Designing a Three-Helix Minibinder Against a Heme-Binding Protein

The target is a heme-binding protein from a Chloroflexota bacterium; the sequence shown may be one domain of it. Structures and outcomes alike are computed here: likely, but never checked by experiment, so whether any design really binds is unknown.

Target sequence: MDDTIEQRTLSLSGALRVLDTAVAAAERAGLQVSVAVLGRDGQLKAFASMDGASVLSTETARKKALTVLKVGRATHEFAAELKAAMAAEPELFHGMLAMDGIATFGGGVPINVGGQLVGAVAVSGASSEQDEAIAHKAATMLQGERSSGGGNDGD

The binder is a 69-residue minibinder made of three helices. Starting design: SSEAELIVKILKAWREGYVEKGLSRSEFLREVLELVRKFLRENPDNKQVRKFEALVERMYNKAKREEAQ

Structure prediction before any mutation:
């Protein structure tokens, strides 16, 4: 066993392509969002705040993307689990959410290439469902082929 | 560490303890309380988390009493 391992991470070129895809999708939808793209180890590789995006969306986009890397899942999956938790323990989880207006909504998506996690992209500033759809489209564009995301152009 | 990271840890504990392992409610709440207290040792001036600690402690003590009956 070596004392080191090799891990793939998103290049700047890849991060910019992911960012451009997200911004273009938001423009087509008439939305004004912030987009954050992180590498595998949480480095901010690319960021854009569209004209008219709120200041709050800046921090929220980065928070969503970092949450993806920490949890290893899209934030909409995390939000679904939170809904179940709130149904089971409403006092606890309502009290928990009062502490912080955190990124527990959709809009953060892992970026996988060749089955490996290489980074995360997140979108903030529209509805949870709109942020998620844009982030998912951007996250899968680098695959570009017949991998698990092959039918993603339906929108 | 931030409140967001604390929240992620609490939800993970709920999934792993409650959903997967079937911990009792008091056992789960004890784990939550430990996470909150660890956060407060590192962030002693956080009033929002201190308010949440008080809530969790009340819930834990109530659950423990009900289970002892």
């Amino acid at each position: 066993m070596d004392d080191t391992i090799e891990q793939r991470t998103l290049s700047l070129s890849g991060a910019l392509r992911v960012l451009d895809t997200a911004v273009a999708a938001a423009e087509r939808a008439g939305l004004q969002v912030s987009v954050a793209v992180l590498g595998r180890d949480g480095q901010l590789k690319a960021f854009a705040s569209m004209d008219g995006a709120s200041v709050l969306s800046t921090e929220t986009a980065r928070k969503k993307a970092l949450t993806v890397l920490k949890v290893g899942r899209a934030t909409h999956e995390f939000a679904a689990e939170l809904k179940a938790a709130m149904a089971a323990e409403p006092e606890l989880f309502h009290g928990m959410l009062a502490m912080d207006g955190i990124a527990t909504f959709g809009g953060g998506v892992p970026i996988n290439v060749g089955g490996q996690l290489v980074g995360a992209v997140a979108v903030s500033g529209a509805s949870s469902e709109q942020d998620e759809a844009i982030a998912h489209k951007a996250a899968t564009m680098l695959q570009g082929e017949r991998s698990s995301g092959g039918g993603n152009d339906g929108d | 560490s931030s409140e967001a990271e604390l929240i992620v840890k609490i939800l993970k504990a709920w999934r792993e303890g409650y959903v997967e392992k079937g911990l009792s409610r008091s056992e789960f709440l004890r784990e939550v309380l430990e996470l909150v207290r660890k956060f407060l040792r590192e962030n002693p001036d956080n009033k929002q988390v201190r308010k949440f600690e008080a809530l969790v402690e009340r819930m834990y003590n109530k659950a423990k009493r009900e289970e002892a009956q």

The site on the target is a largely nonpolar surface with charges around it. Its helices supply Val71, Phe78, Leu82, Ala84, Ala85, Ala88, Leu92, Phe93, Gly95, Met96 and Ala98, along with the charged Lys70, Glu81 and Glu91. Its loops add Arg73, Glu89, Met99, Asp100, Gly101 and Ile102. In the starting design, helix 1 of the binder makes most of the contacts, and helices 2 and 3 cover the region around Leu92 and Met99. The starting design is the first "current lead"; each variant is compared with the lead of its moment.

1. Q: Phe52, on helix 3 of the binder, sits against the target's Leu92, Gly95, Met96 and Met99. What does Phe52→Met do?
A: Predicted affinity is about unchanged, and the starting design stays the current lead. Met52 keeps the target's Met96 and Met99 but gives up Leu92 and Gly95. Binder Ile10 gains Phe93, while binder Leu29 loses Leu92. Methionine is also large and nonpolar, which probably softens the exchange.

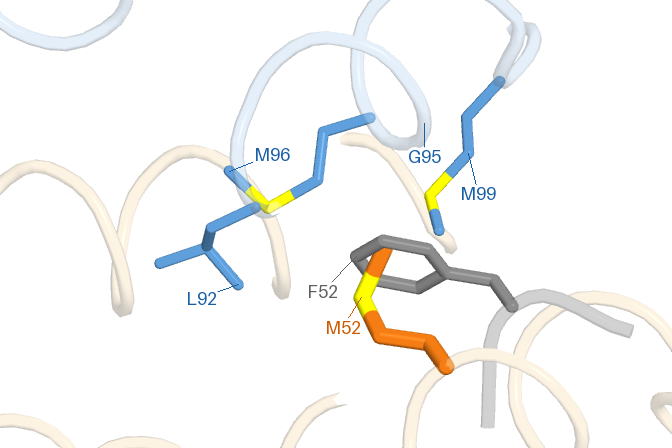
Close-up of Phe52→Met, old side chain gray, new one orange, with target residues Leu92, Gly95, Met96 and Met99 in blue. Here and below, any dashes link polar atoms that lie close in one sampled model; only those that persist from model to model count as bonds in the text.

2. Q: Three mutations on helix 1 and one on helix 3 come together: Glu3→Asp/Val8→Ile/Leu11→Ala/Phe52→Leu. How does this variant fare?
A: It is predicted to bind worse, so the lead is unchanged. The model cannot place this binder reliably, leaving no new contacts to compare. In the lead, Val8 touches the target's Val71 and Phe78, and Leu11 reaches Phe78, Glu81, Leu82 and Phe93. Alanine at 11 offers far less nonpolar surface, a possible factor, but the four mutations cannot be separated.

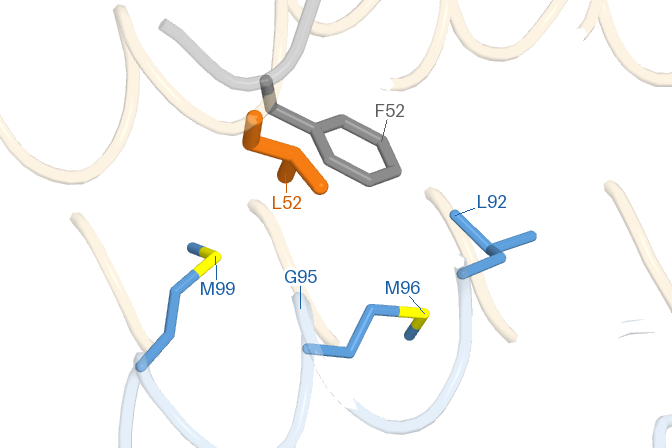
Close-up of Phe52→Leu, with target residues Leu92, Gly95, Met96 and Met99.

3. Q: Leu6, on helix 1, rests on the target's Met99. What happens with Leu6→Tyr alone?
A: The predicted effect is negative, and the lead stands. Here too the model gives no trustworthy pose, so the fate of the Met99 contact is unknown. Tyrosine is bulkier than leucine and carries a polar hydroxyl, which may suit this spot poorly.

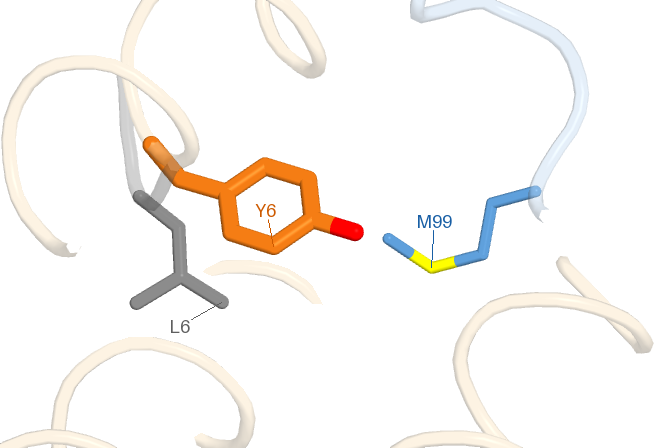
Close-up of Leu6→Tyr, with target residue Met99.

4. Q: Two charged residues of helix 1 become uncharged in Glu5→Ser/Arg15→Ile. Is that tolerated?
A: This variant ranks lower, and the lead is kept. In the lead, Glu5 forms a salt bridge with the target's Lys70, and Arg15 forms one with Glu81. Neither serine nor isoleucine can replace those charge pairs, a likely part of the loss. The new pose is too uncertain to show more, or to say which mutation matters.

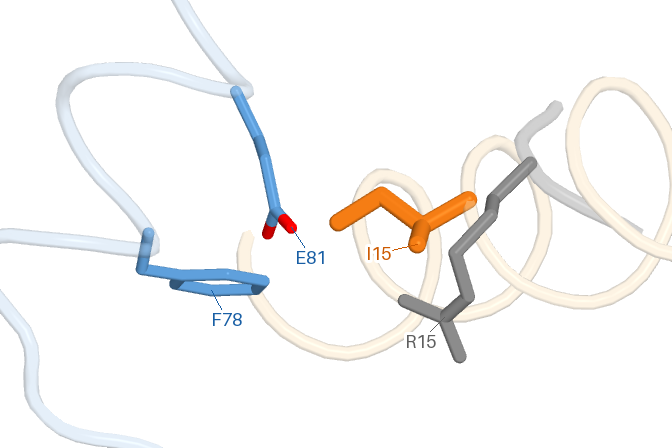
Close-up of Arg15→Ile, with target residues Phe78 and Glu81.

5. Q: Leu29, on helix 2, touches the target's Leu92. What if it is trimmed by Leu29→Val?
A: No real change in affinity is expected, and the lead remains. Val29 has no lasting contact with the target, probably because it is shorter. Elsewhere, binder Ala4 gains Lys70, Ile10 gains Phe93 and Trp14 gains Ala88, while Glu3 leaves Asp100 and Glu5 no longer packs against Lys70. These shifts may balance out.

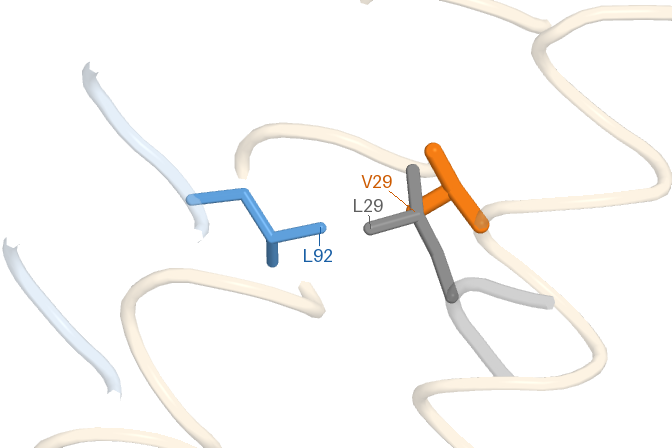
Close-up of Leu29→Val, with target residue Leu92.

6. Q: Arg15→Leu/Arg25→Gln/Leu29→Ala removes one positive charge from helix 1 and another from helix 2, and shortens a nonpolar side chain. What follows?
A: Predicted affinity is far lower, so the lead does not move. Arg15 and Arg25 pair with the target's Glu81 and Glu89 in the lead, and neither replacement has a charge to do so. That is a plausible cause, though the model settles on no dependable pose and the three mutations are not tested apart.

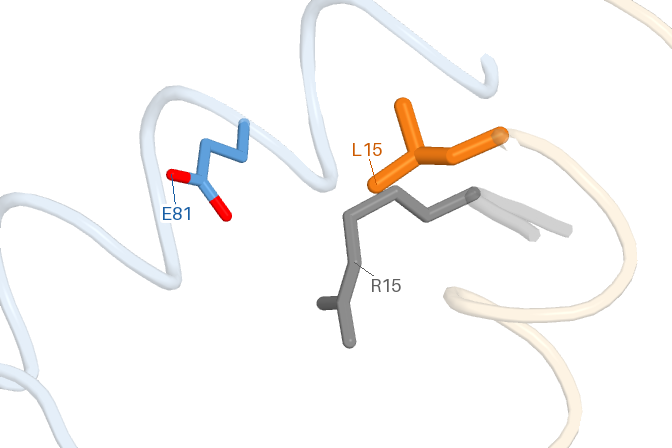
Close-up of Arg15→Leu, with target residue Glu81.

7. Q: Ile7→Val/Arg15→Asn/Phe52→Met alters two helix 1 positions and one on helix 3. Which way does it go?
A: It ranks about level with the lead, which is retained. Val7 keeps the target's Met96 and Ile102, trading Met99 for Phe78. Asn15 loses the Glu81 salt bridge and also the crowding of like charges near Arg73. Met52 holds only Met96 and Met99. Binder Glu3 now hydrogen-bonds to the backbone of Asp100, but Glu5 loses Lys70. Gains and losses seem to offset each other.

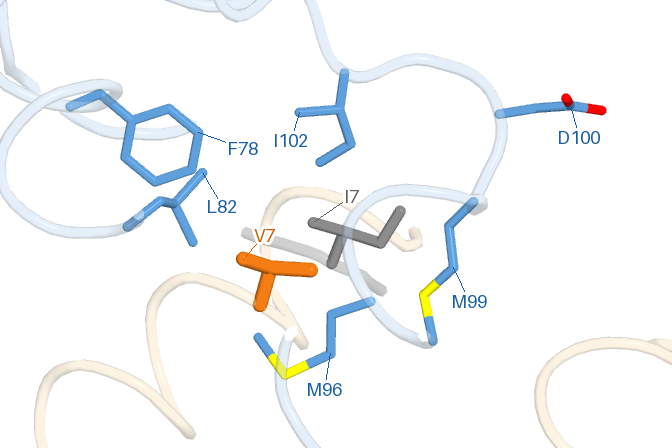
Close-up of Ile7→Val, with target residues Phe78, Leu82, Met96, Met99, Asp100 and Ile102.

8. Q: Two tryptophans enter with Ile7→Trp/Phe28→Trp, on helices 1 and 2. Does more aromatic surface help?
A: Predicted affinity barely differs, and the lead stays. Trp7 keeps the target's Met96 and Met99 but loses Ile102; Trp28 keeps Leu92 and adds Glu89 and Phe93. Binder Glu3 and Glu5 lose their contacts with Asp100 and Lys70. Added surface in one place may be paid for in another.

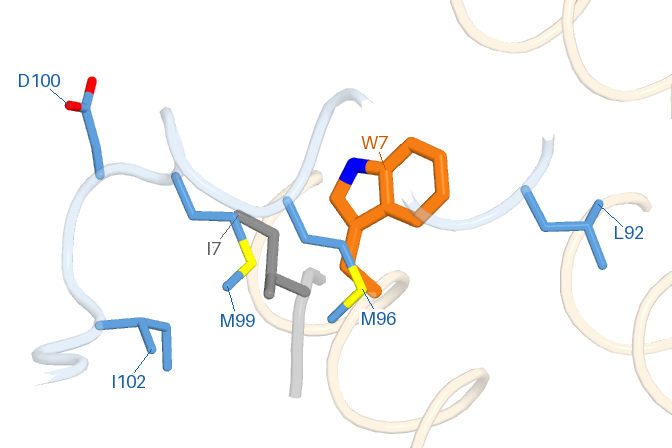
Close-up of Ile7→Trp, with target residues Leu92, Met96, Met99, Asp100 and Ile102.

9. Q: Glu3 lies close to the target's Asp100, and Trp14 covers Glu81, Ala84, Ala85 and Phe93. What does Glu3→Gln/Trp14→Tyr bring?
A: This variant is predicted to bind better and becomes the current lead. Gln3 hydrogen-bonds to the backbone of Met99 and Asp100, and Tyr14 keeps Ala85 and Phe93. Binder Tyr18 gains a hydrogen bond to Glu89, although Glu5 loses Lys70. Neutral glutamine no longer sets one negative charge against another, which may help; the share of each mutation is unknown.

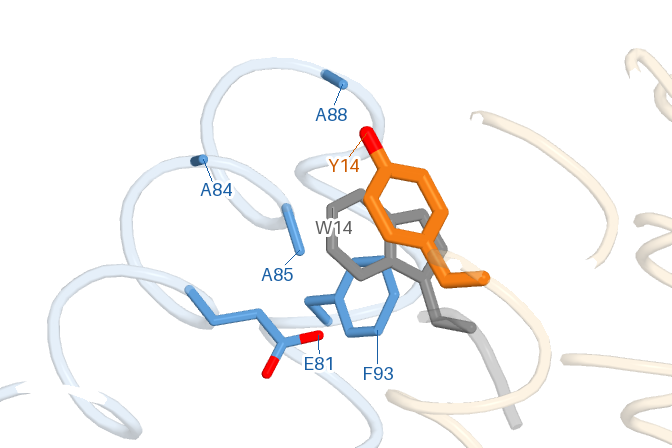
Close-up of Trp14→Tyr, with target residues Glu81, Ala84, Ala85, Ala88 and Phe93.

10. Q: Ser1 lies in the loop at the start of the binder, away from the target. Does Ser1→Ala matter?
A: The predicted effect is close to nil, and the lead from variant 9 stays. Neither residue makes a lasting contact with the target, which fits the flat result.

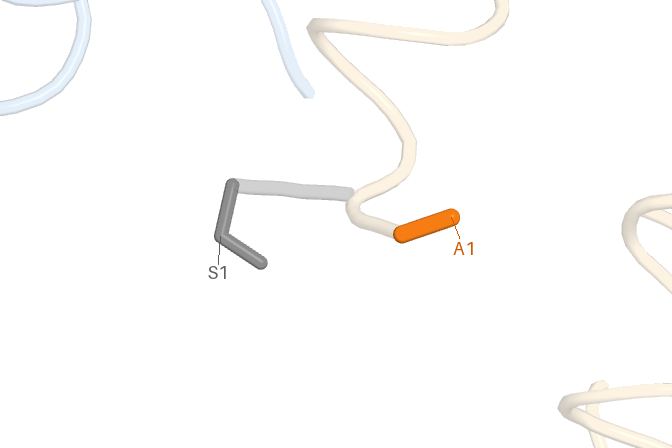
Close-up of Ser1→Ala, the old binder laid onto the new pose, with no target residue close enough to be drawn.

11. Q: In Glu5→Asp/Ile10→Val/Lys62→Arg, each residue is swapped for a close relative. Glu5 and Lys62 have no lasting target contact in the lead. What changes?
A: The variant is expected to enhance affinity and is the new current lead. Asp5 forms a salt bridge with the target's Lys70, Arg62 forms one with Glu91, and Val10 stays on Met96. Binder Gln48 gains a hydrogen bond to the backbone of Asp100, while Gln3 drops the one to Met99. The two new charge pairs are a reasonable explanation, but the mutations are not separated.

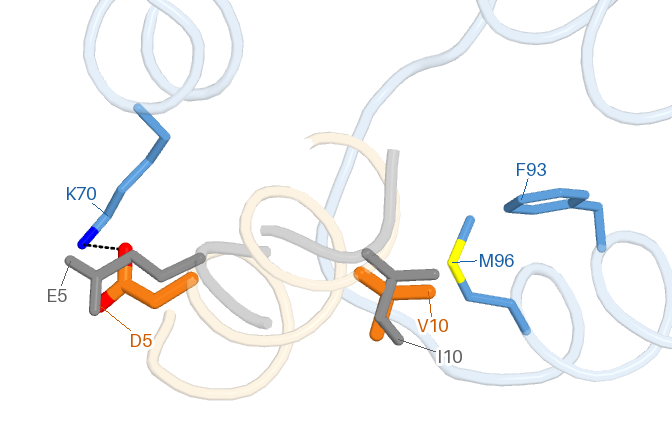
Close-up of Ile10→Val and Glu5→Asp, with target residues Lys70, Phe93 and Met96.

12. Q: Leu11, mid-helix 1, contacts the target's Phe78, Leu82, Phe93 and Met96. What does Leu11→Phe do alone?
A: Predicted affinity is higher, and Phe11 joins the current lead. It holds Phe78 and Leu82 and adds Glu81, giving up Phe93 and Met96, while binder Val8 gains Lys70. The larger aromatic ring probably suits this nonpolar spot, even with fewer partners.

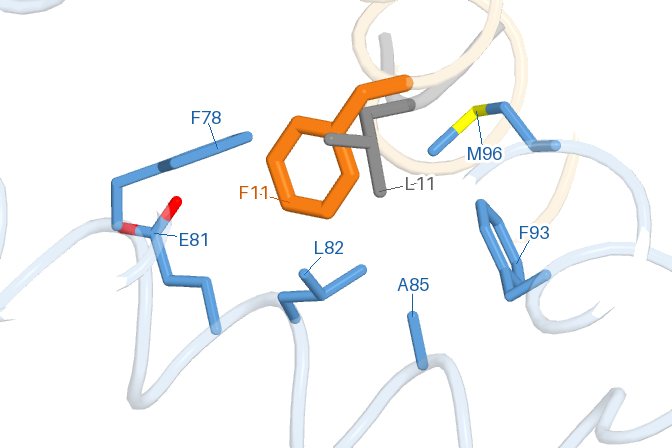
Close-up of Leu11→Phe, with target residues Phe78, Glu81, Leu82, Ala85, Phe93 and Met96.

13. Q: Phe11→Leu/Arg15→Lys/Phe52→Met/Met59→Ile reverses the last mutation and adds three more. What is the effect?
A: It ranks far lower, and the lead is kept. Leu11 regains the target's Phe93, and Met52 and Ile59 keep every partner of the residues they replace. Lys15 stays near Arg73 but loses the Glu81 salt bridge; binder Gln3 loses Asp100, and Ala4 loses Lys70 and Gly101. Those lost polar links may contribute, with no single mutation to blame.

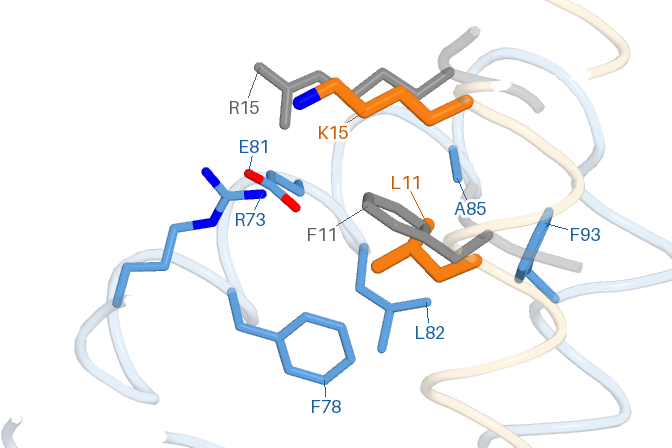
Close-up of Phe11→Leu and Arg15→Lys, with target residues Arg73, Phe78, Glu81, Leu82, Ala85 and Phe93.

14. Q: Gln3→Lys/Phe11→Val/Arg15→His/Phe28→Met changes three positions on helix 1 and one on helix 2. Better or worse?
A: Much worse, by prediction, so the lead holds. Lys3 hydrogen-bonds to the backbone of the target's Met99 instead of Asp100. Val11 loses Glu81 but reaches Met96, and Met28 stays on Leu92. His15 has only slight contact with Glu81, and binder Tyr18 loses Glu89. Less aromatic surface and a missing salt bridge could both count.

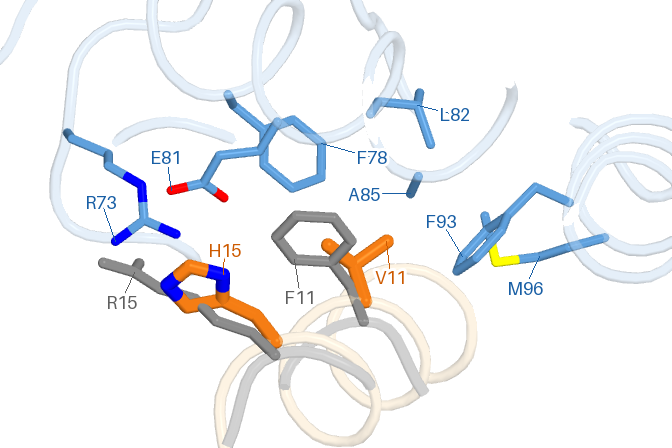
Close-up of Phe11→Val and Arg15→His, with target residues Arg73, Phe78, Glu81, Leu82, Ala85, Phe93 and Met96.

15. Q: Phe11→Leu/Val32→Ala/Lys51→Glu/Phe52→Leu mixes two contact positions with two that do not touch the target. How does it rank?
A: Far below the lead, which is unchanged. Leu52 retains only the target's Met96, having lost Leu92, Gly95 and Met99, and binder Leu6 loses Met99 as well. Leu11 gains Phe93, and positions 32 and 51 still touch nothing. Leucine's smaller surface at 52 may be part of the cause, but the mutations arrive together.

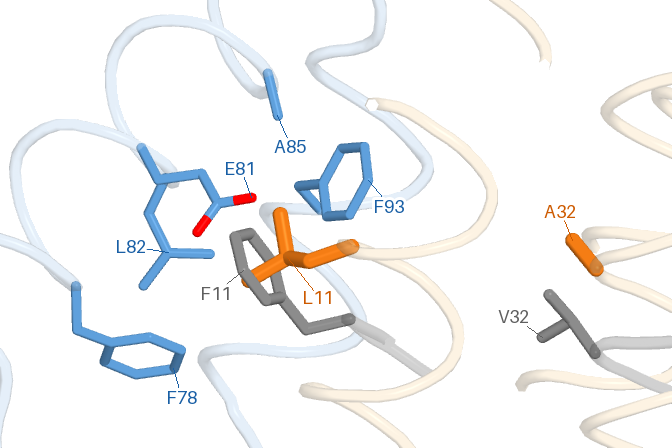
Close-up of Phe11→Leu and Val32→Ala, with target residues Phe78, Glu81, Leu82, Ala85 and Phe93.

16. Q: Asp5→Glu/Leu29→Phe lengthens an acid on helix 1 and puts an aromatic ring on helix 2. What results?
A: The variant is expected to reduce affinity by a large margin, and the lead stays. Phe29 keeps the target's Leu92 and adds Glu89, but Glu5 loses the salt bridge with Lys70. Binder Leu6 also loses Met99, and Val8 exchanges Lys70 for Val71. The lost charge pair is a candidate reason, not a proven one.

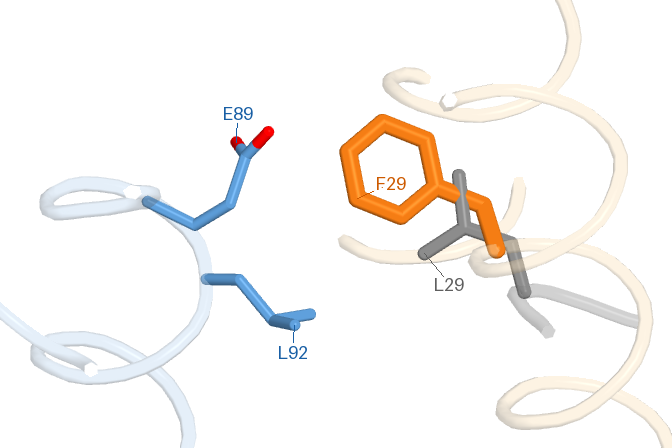
Close-up of Leu29→Phe, with target residues Glu89 and Leu92.

17. Q: Leu29→Phe returns, now with Asp5 intact, in Leu29→Phe/Glu31→Ala/Lys38→Asp/Lys47→Pro. The last three sit away from the target. Does the company matter?
A: This time the predicted effect is positive, and the variant becomes the current lead. The contacts do not explain why: Phe29 swaps the target's Leu92 for Glu89, the other three still touch nothing, and Arg15 loses its salt bridge with Glu81. Credit cannot be assigned among the four.

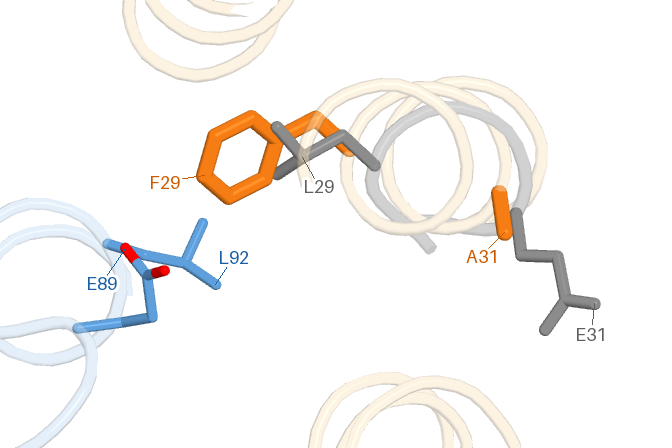
Close-up of Leu29→Phe and Glu31→Ala, with target residues Glu89 and Leu92.

18. Q: Lys12, on helix 1, has no lasting contact with the target. What does Lys12→Phe do by itself?
A: It ranks higher and takes over as the current lead. Phe12 packs against the target's Val71, binder Val8 gains the same residue, and Arg15 regains its salt bridge with Glu81. A nonpolar ring next to a nonpolar valine is a sensible match.

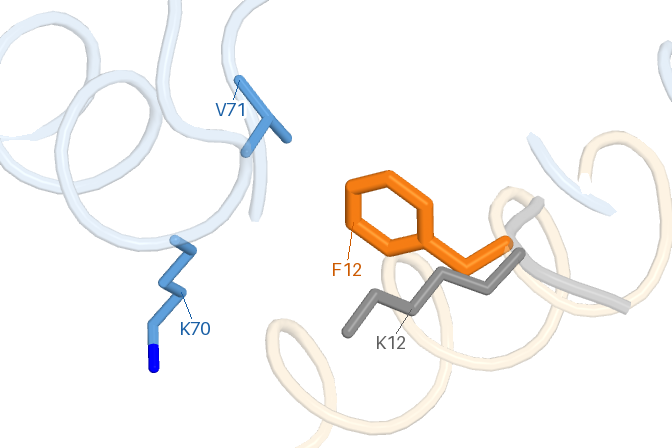
Close-up of Lys12→Phe, with target residues Lys70 and Val71.

19. Q: Ala4→Thr/Ile7→Leu/Val8→Ala reworks three neighboring positions on helix 1. What becomes of the interface?
A: Predicted affinity drops sharply, and the lead is retained. Thr4 loses the target's Lys70 and only grazes Gly101 and Ile102. Leu7 trades Met99 for Phe78, and Ala8 is left with slight contact to Val71. Binder Gln3 and Gln48 each lose a hydrogen bond to Asp100. Alanine's small size at 8 may weaken the packing, though the three mutations are untested singly.

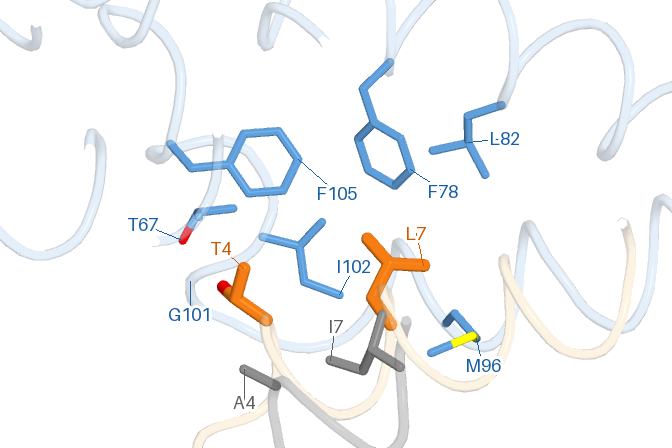
Close-up of Ile7→Leu and Ala4→Thr, with target residues Thr67, Phe78, Leu82, Met96, Gly101, Ile102 and Phe105.

The best design overall is the one from variant 18, which ranks far above the starting design, with a confidently predicted interface. Final design: SSQADLIVKVFFAYREGYVEKGLSRSEFFRAVLELVRDFLRENPDNPQVRKFEALVERMYNRAKREEAQ

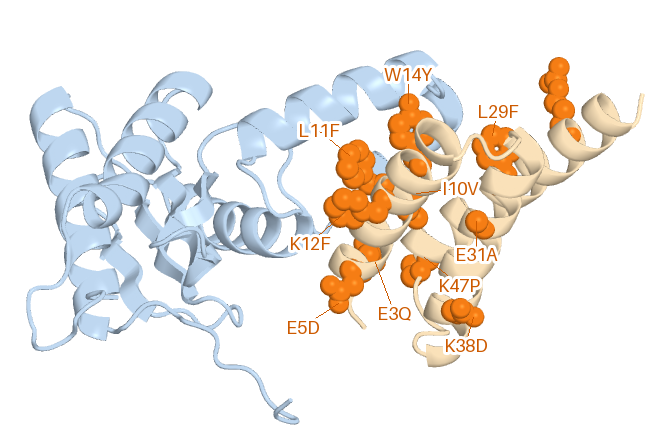
The whole final complex, target pale blue and binder pale orange, with side chains that differ from the start shown as orange spheres.

What this target wants from a binder

The predictions favor a helix 1 with a continuous nonpolar face. Phenylalanine at 11, against the target's Phe78 and Leu82, and at 12, against Val71, are the clearest lessons, since each improves the prediction alone. Leu6 is best left alone: tyrosine there is predicted to be worse. Position 7 seems to accept valine or tryptophan, at least in the pairings tried. Keeping Val8 looks prudent, but its replacements were tested only in groups.

Around that face, the predictions favor matched charges and polar groups. Asp5 faces the target's Lys70, and Arg25 faces Glu89. Gln3 and Gln48 hydrogen-bond near Asp100, where a neutral side chain avoids a clash of negative charges. Arg15 pairs with Glu81, yet its importance is uncertain: asparagine appears in a variant that ranks level, while other replacements appear only in groups that rank lower.

On helices 2 and 3, large nonpolar side chains at 28, 52 and 59 cover the target's Leu92 and its surroundings. Methionine at 52 is tolerated alone; leucine there appears only in losing groups. Position 29 is forgiving of valine, and phenylalanine's value depends on its company.

What to avoid, as far as the predictions show, is stripping several charge pairs at once, shrinking the nonpolar face of helix 1, or placing negative charge beside Asp100. Where mutations came together, these remain leads to test one at a time.